User: The target is a peptidase S24/S26A/S26B/S26C domain-containing protein from Bifidobacterium.

Target sequence: MTQQSESQAMAHEATLFVMQMAGDSMINAGIHNGDLLIVDRSLAPVPGDVVAAVMDDEIAIKRLVSRAGITILHAENPRYPDYMPSNGASPAIWGIVTDVIHPLISSSDRRTTASANTSTPTTLVPAC

Starting minibinder: PNPADLLRLDLPVAPEKLTSEAERAAEIAEIKDSLRRHEYEHIDSKGIRWRVIAKEINEAAETVTLLARRLP

In silico complex, binder last:
């Protein structure tokens, strides 16, 4: 069993994963496009958690919320709809987002990506 | 140097799609490009701040390695 000690040393790391946030569906939770997310698969999800949820055979990042006794997947961006299971079943959760690792980028880099819409960028946060 | 001020994480990349290996290479390439273009900072669940000082991706293993230094 000489391989046993090496397997044991690696076992706890098998519960933590990294992924990169794509898009802006969680921007009001402070999670931005390009952030690195650490996902823990050993935790039981509870309402209020940010989760990596299984939607249409893909992982999507959502807030787990309870509304009227129903657990739903909520985007922290009002441009995105809530996801509700069709029969009241709990959503399929792949893991819990426990950490958000932010790029140290200038506001202009973030504004170039997130504020590149055609409207006037008067909503940009002033430098300071 | 005090090892408690350093954190090394070897993290497999989570699947973005559960059924498609064709898109996996694109996911890995996007992470590789982001690691090359950016520096990173992290605040852990205990409120401790970390600065990522080295970052690599092993594309064959689909594993990201981060080395971070604790900030005061």
């Amino acid at each position: 069993m000489t391989q046993q000690s090496e397997s044991q040393a690696m076992a706890h790391e098998a519960t933590l994963f990294v992924m990169q946030m794509a898009g802006d569906s969680m921007i009001n939770a402070g999670i931005h496009n390009g952030d690195l997310l650490i996902v823990d698969r050993s935790l039981a999800p509870v309402p209020g958690d940010v989760v990596a949820a299984v939607m249409d055979d893909e992982i999507a990042i959502k807030r787990l919320v309870s509304r009227a006794g129903i657990t739903i997947l909520h985007a922290e961006n009002p441009r995105y709809p809530d996801y509700m299971p069709s029969n009241g079943a709990s959503p399929a959760i792949w893991g819990i987002v426990t950490d958000v690792i932010h790029p140290l980028i200038s506001s202009s880099d973030r504004r170039t990506t997130a504020s590149a819409n055609t409207s006037t960028p008067t909503t940009l946060v002033p430098a300071c | 140097p005090n090892p408690a001020d350093l954190l090394r994480l070897d993290l497999p990349v989570a699947p973005e799609k559960l059924t498609s290996e064709a898109e996996r290479a694109a996911e890995i390439a996007e992470i590789k490009d982001s690691l090359r273009r950016h520096e990173y900072e992290h605040i852990d669940s205990k409120g401790i701040r970390w600065r990522v000082i080295a970052k690599e991706i092993n594309e064959a293993a689909e594993t990201v390695t981060l080395l971070a230094r604790r900030l005061p």

Model: All structures and outcomes here are computed predictions, with no experimental measurement behind them.

User: The first step is E30Q/D44R. Binder E30 grazes target Q20, and binder D44 grazes target D99. What happens?

Model: The pair ranks worse than the starting design, which remains the parent. Q30 still brushes Q20, R44 brushes target T98 and D99, and binder P15 loses target I59. Arginine might seem to suit a nearby aspartate, but no salt bridge forms.

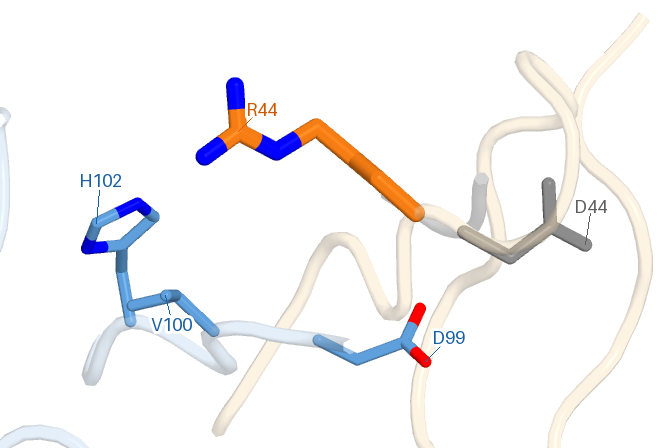
D44R near target D99, V100 and H102, with the old side chain gray, the new one orange and target residues blue. These views use one predicted model apiece and draw its polar contacts as dashes; the description keeps to bonds found in a majority of the models.

User: What about L9E? That leucine only skims target I38.

Model: It ranks far worse, and no reliable pose emerges. So light a contact hardly explains that; perhaps a negative charge is unwelcome beside hydrophobic I38 and acidic target E13.

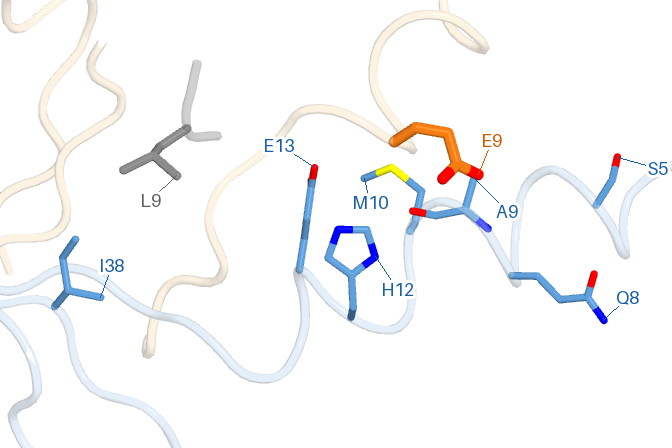
L9E laid onto the parent's pose, near target H12, E13 and I38.

User: Binder Y40 rests against target L36, I101, H102 and P103. How does Y40V do?

Model: Binding is predicted to weaken sharply. Valine keeps only I101 and H102, and despite some new packing elsewhere, binder residues 15 to 17 lose contacts with target E58 and I59. This patch probably needs the reach of a large side chain.

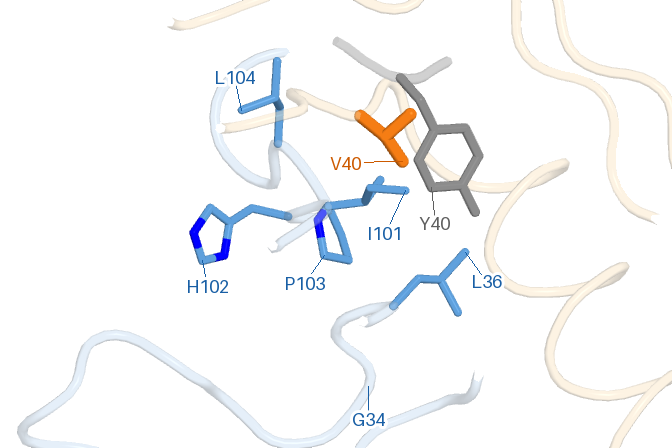
Y40V beside target L36, I101, H102 and P103.

User: Next is L11R/E30D. Binder L11 sits against target L16, V18 and I38, while E30 grazes target Q20.

Model: This ranks much worse. R11 contacts L16, F17 and V18 but misses I38, and D30 still grazes Q20. Binder P15 and V64 also lose their packing. A charge on that hydrophobic patch is the likelier problem, though neither substitution is isolated.

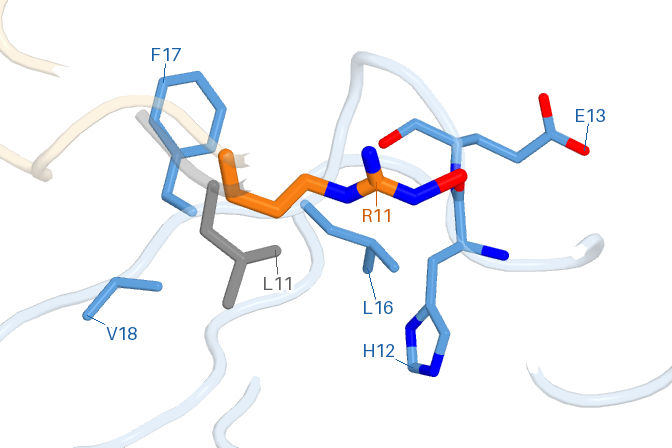
L11R near target L16, F17 and V18, with the parent laid onto the new pose.

User: And E39D/L66E? Binder E39 makes a backbone hydrogen bond with target L104, and binder L66 lightly touches target I101.

Model: The variant ranks far worse, with no dependable pose. Aspartate could in principle keep a backbone bond, so I suspect the charge replacing a hydrophobic strand residue at 66, but either could be responsible.

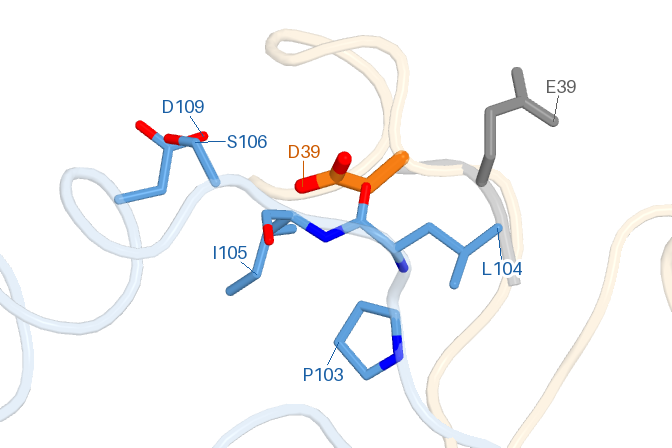
E39D laid onto the parent's pose, near target P103, L104 and I105.

User: In R51M/V64L, binder R51 leans on target L104 and binder V64 on target V18. What is predicted?

Model: Weaker binding. Both new side chains keep those partners, while binder A14 gains target F17 and P15 loses target I59. These contacts offer no clear explanation.

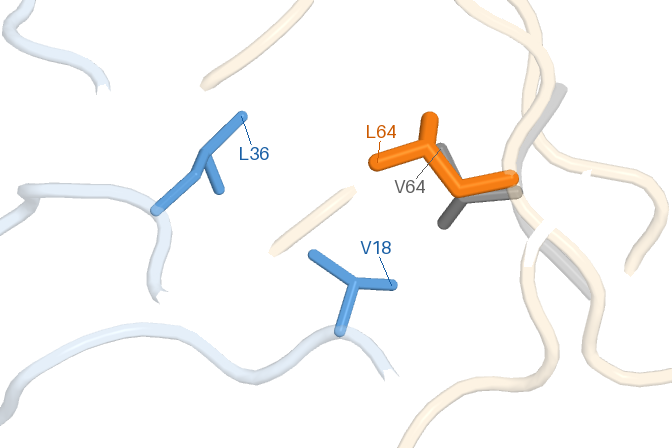
V64L beside target V18 and L36.

User: Binder L18 packs against target V54 and D57, and shares a backbone hydrogen bond with D57. What does L18H do?

Model: The ranking is about level, so the parent stays. Histidine merely grazes D57, and the binder's loop loses contacts with target M19 and I59. New packing by binder V13 and P15 on target V18 and F17 may compensate.

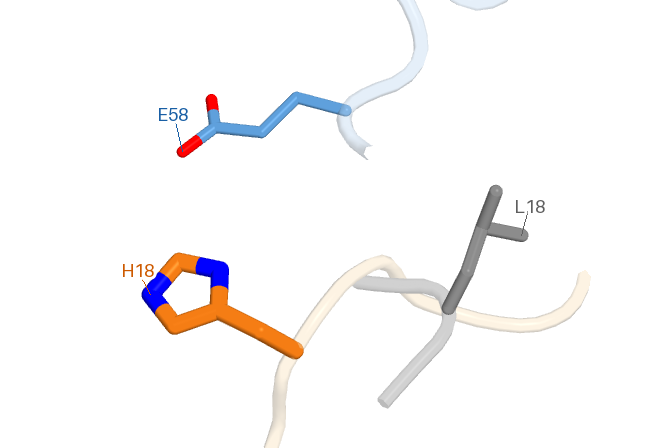
L18H near target E58, with the parent laid onto the new pose.

User: How about T19G? This threonine lies against target D57.

Model: It ranks better and becomes the parent. G19 has no lasting target contact, and binder P15 loses target I59, so added contacts cannot explain the gain. Glycine may let the loop adopt a more comfortable backbone shape.

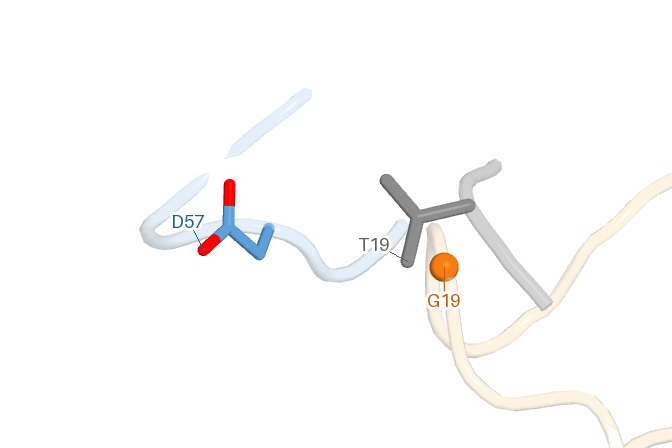
T19G beside target D57.

User: Now L11F/A14R. Binder L11 touches target L16, F17, V18 and I38. Binder A14 touches target M19 and W94, and hydrogen-bonds to V18 through the backbone.

Model: Predicted binding weakens greatly, and no pose can be trusted. Both substitutions add bulk to a closely packed stretch, so crowding at either is plausible.

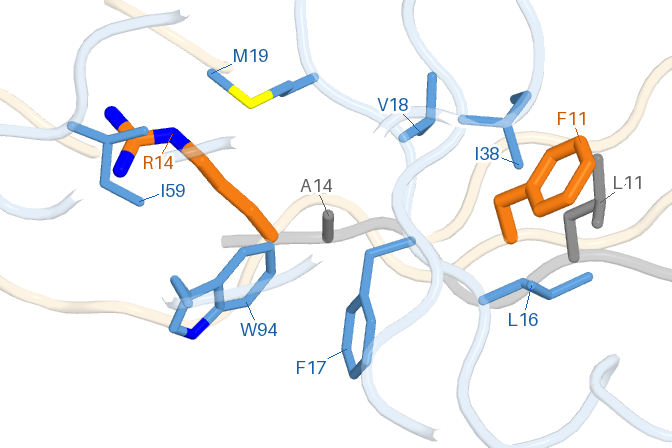
L11F/A14R among target L16, F17, V18, M19, I38 and W94.

User: What of S45K/V64Y? Binder S45 brushes target T98 and D99, and V64 rests on target V18.

Model: They rank far below the parent, without a credible pose. Both variants that enlarge position 64 fare worse, suggesting limited room, although each carries a second substitution.

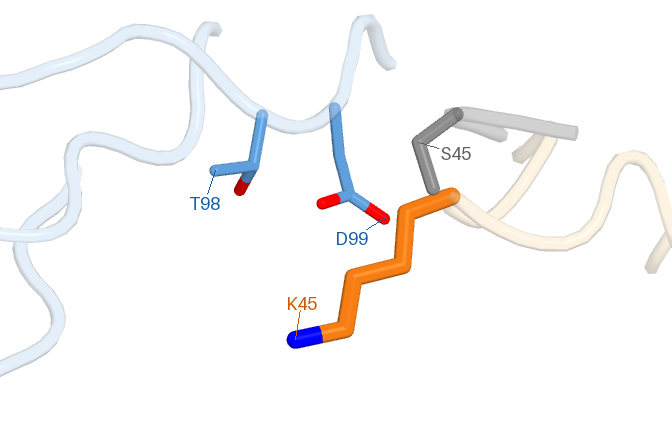
S45K near target T98 and D99.

User: Then comes E16R/I43T. Binder E16 has a backbone hydrogen bond with target I59, and binder I43 has no consistent target contact.

Model: This pair is predicted to strengthen binding and is carried forward. The pose shifts, and R16 keeps the I59 bond while adding one to the backbone of target Q20. T43 stays clear of the target. Arginine's long reach and hydrogen-bond donors probably help, but I43T may contribute too.

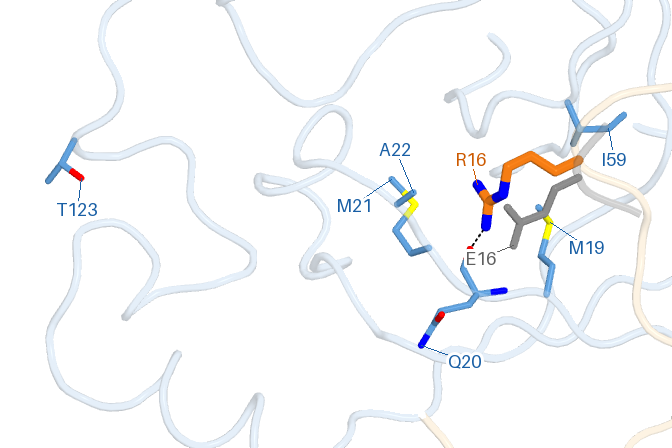
E16R near target M19, Q20, A22 and I59.

User: What about L18N/S34V? Binder L18 still holds target V54 and D57, and binder S34 hydrogen-bonds to target Q20.

Model: Together they rank far worse. In a shifted pose, N18 only skims D57, and V34 touches Q20 without the hydrogen bond. Binder R16 loses both its hydrogen bonds, and K17 its packing on target E58. Since L18H was tolerated, losing leucine alone seems an insufficient explanation; asparagine itself or the missing serine hydroxyl may matter.

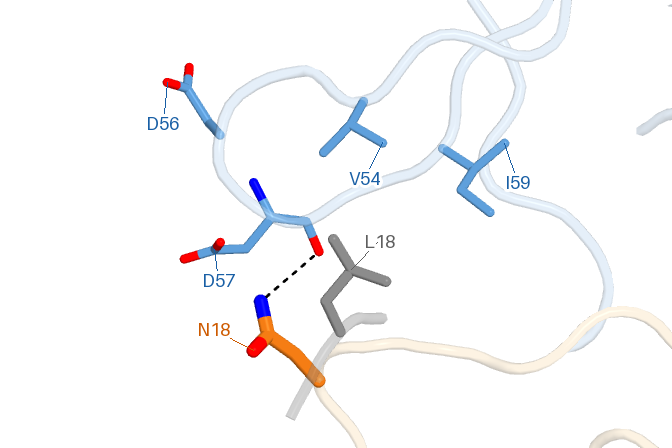
L18N near target V54, D57 and I59.

User: Binder H38 sits on target P103. Does H38Y change anything?

Model: The ranking is essentially unchanged, and the parent is kept. Tyrosine also sits on P103, so either ring seems to serve.

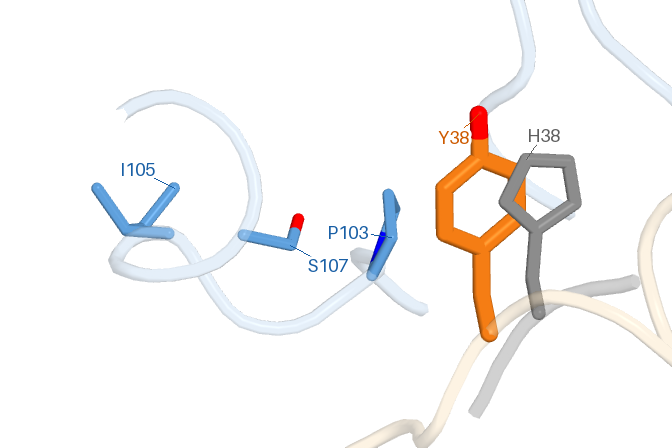
H38Y beside target P103, I105 and S107.

User: And L6M/K17Q? Binder L6 makes no stable target contact, while K17 packs against target E58 and forms a salt bridge with it.

Model: That step ranks worse. M6 remains out of contact, and Q17 just brushes target D57 and E58. The pose moves, adding packing by binder R16 and L18 but costing some by A14, P15 and V64. The lost salt bridge is the likeliest cause, though it is not isolated.

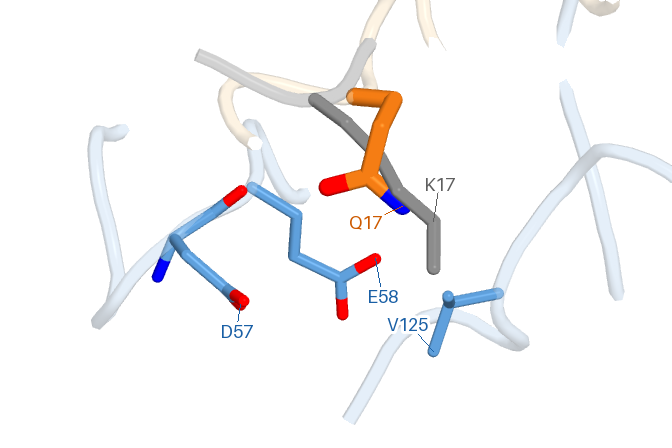
K17Q near target D57 and E58, with the parent laid onto the new pose.

User: Next, N2S/I31T. Binder N2 has no regular target partner, and binder I31 lies against target Q20.

Model: A large weakening of binding is predicted. S2 stays uninvolved, T31 still meets Q20, and binder L35 gains target L36. The contacts don't account for it; a smaller, polar residue at 31 might support the binder's helix less well.

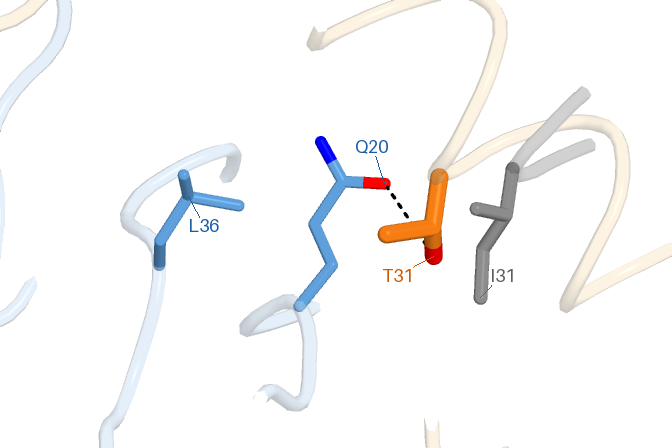
I31T near target Q20 and L36.

User: What does E30Q do alone, given E30's light touch on target Q20?

Model: It ranks much like the parent, which stays. Q30 keeps the same faint contact. That points toward D44R as the first step's problem, although the parent was different then.

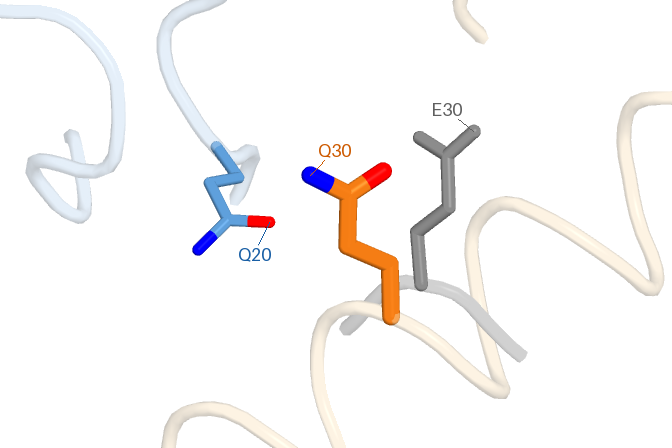
E30Q beside target Q20.

User: Consider D10H/V13K. Binder D10 lies near the like charge of target E13, and binder V13 grazes target F17 and V18.

Model: The result ranks far worse. The pose shifts, with H10 brushing target E13 and L16, K13 still grazing F17 and V18, and binder I31 gaining target M19. Any relief of repulsion seems outweighed, perhaps by lysine's charge beside hydrophobic residues.

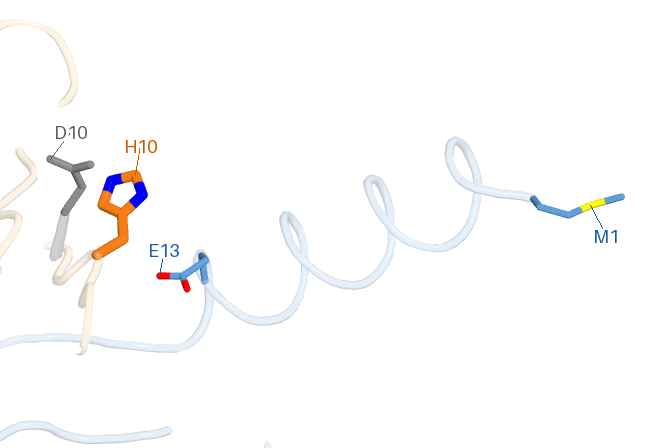
D10H near target M1 and E13.

User: How does L11P/K17R fare? Binder L11 packs against target L16, F17 and V18, and K17 pairs with target E58.

Model: It ranks much worse and yields no convincing pose. Arginine keeps the positive charge, whereas proline lacks a backbone NH and tends to disrupt strands, making L11P the stronger suspect.

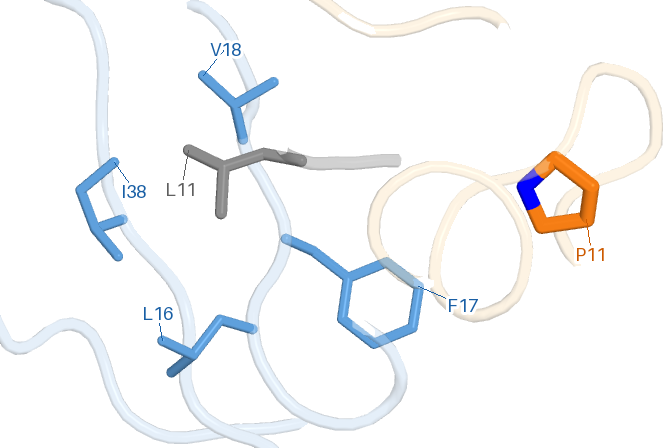
L11P laid onto the parent's pose, near target L16, F17, V18 and I38.

User: Which design is best overall, and what does this target want?

Model: The best carries T19G and E16R/I43T. It ranks better than the start, and its interface is predicted with confidence.

Final sequence: PNPADLLRLDLPVAPRKLGSEAERAAEIAEIKDSLRRHEYEHTDSKGIRWRVIAKEINEAAETVTLLARRLP

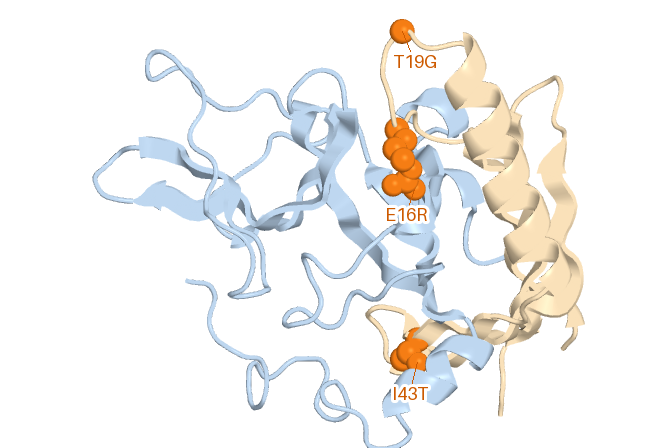
The final complex, with the target pale blue, the binder pale orange and side chains that differ from the start as orange spheres.

The predictions favor a binder that makes backbone hydrogen bonds along two stretches. In one, binder P12 and A14 pair with target V18, and the loop continues along I59 and D57. They favor leucine at binder 11 on target L16, F17 and V18, a small residue at 14, arginine at 16 reaching target Q20, lysine at 17 against target E58, and glycine at 19.

In the other, binder E39 and E41 pair with target L104 and H102. A large side chain like Y40 suits target L36 and I101 to P103, while binder H42 hydrogen-bonds to target D99. Binder I31 and S34 against target Q20, and compact V64 against target V18, appear worth keeping. Binder positions 18, 30 and 38 allow some variation.

The predictions disfavor shrinking binder Y40 and placing glutamate at 9. Less certainly, since the evidence comes from paired substitutions, they argue against charges at binder 11, 13 or 66, proline at 11, extra bulk at 11, 14 or 64, arginine at 44, and losing the positive charge at 17.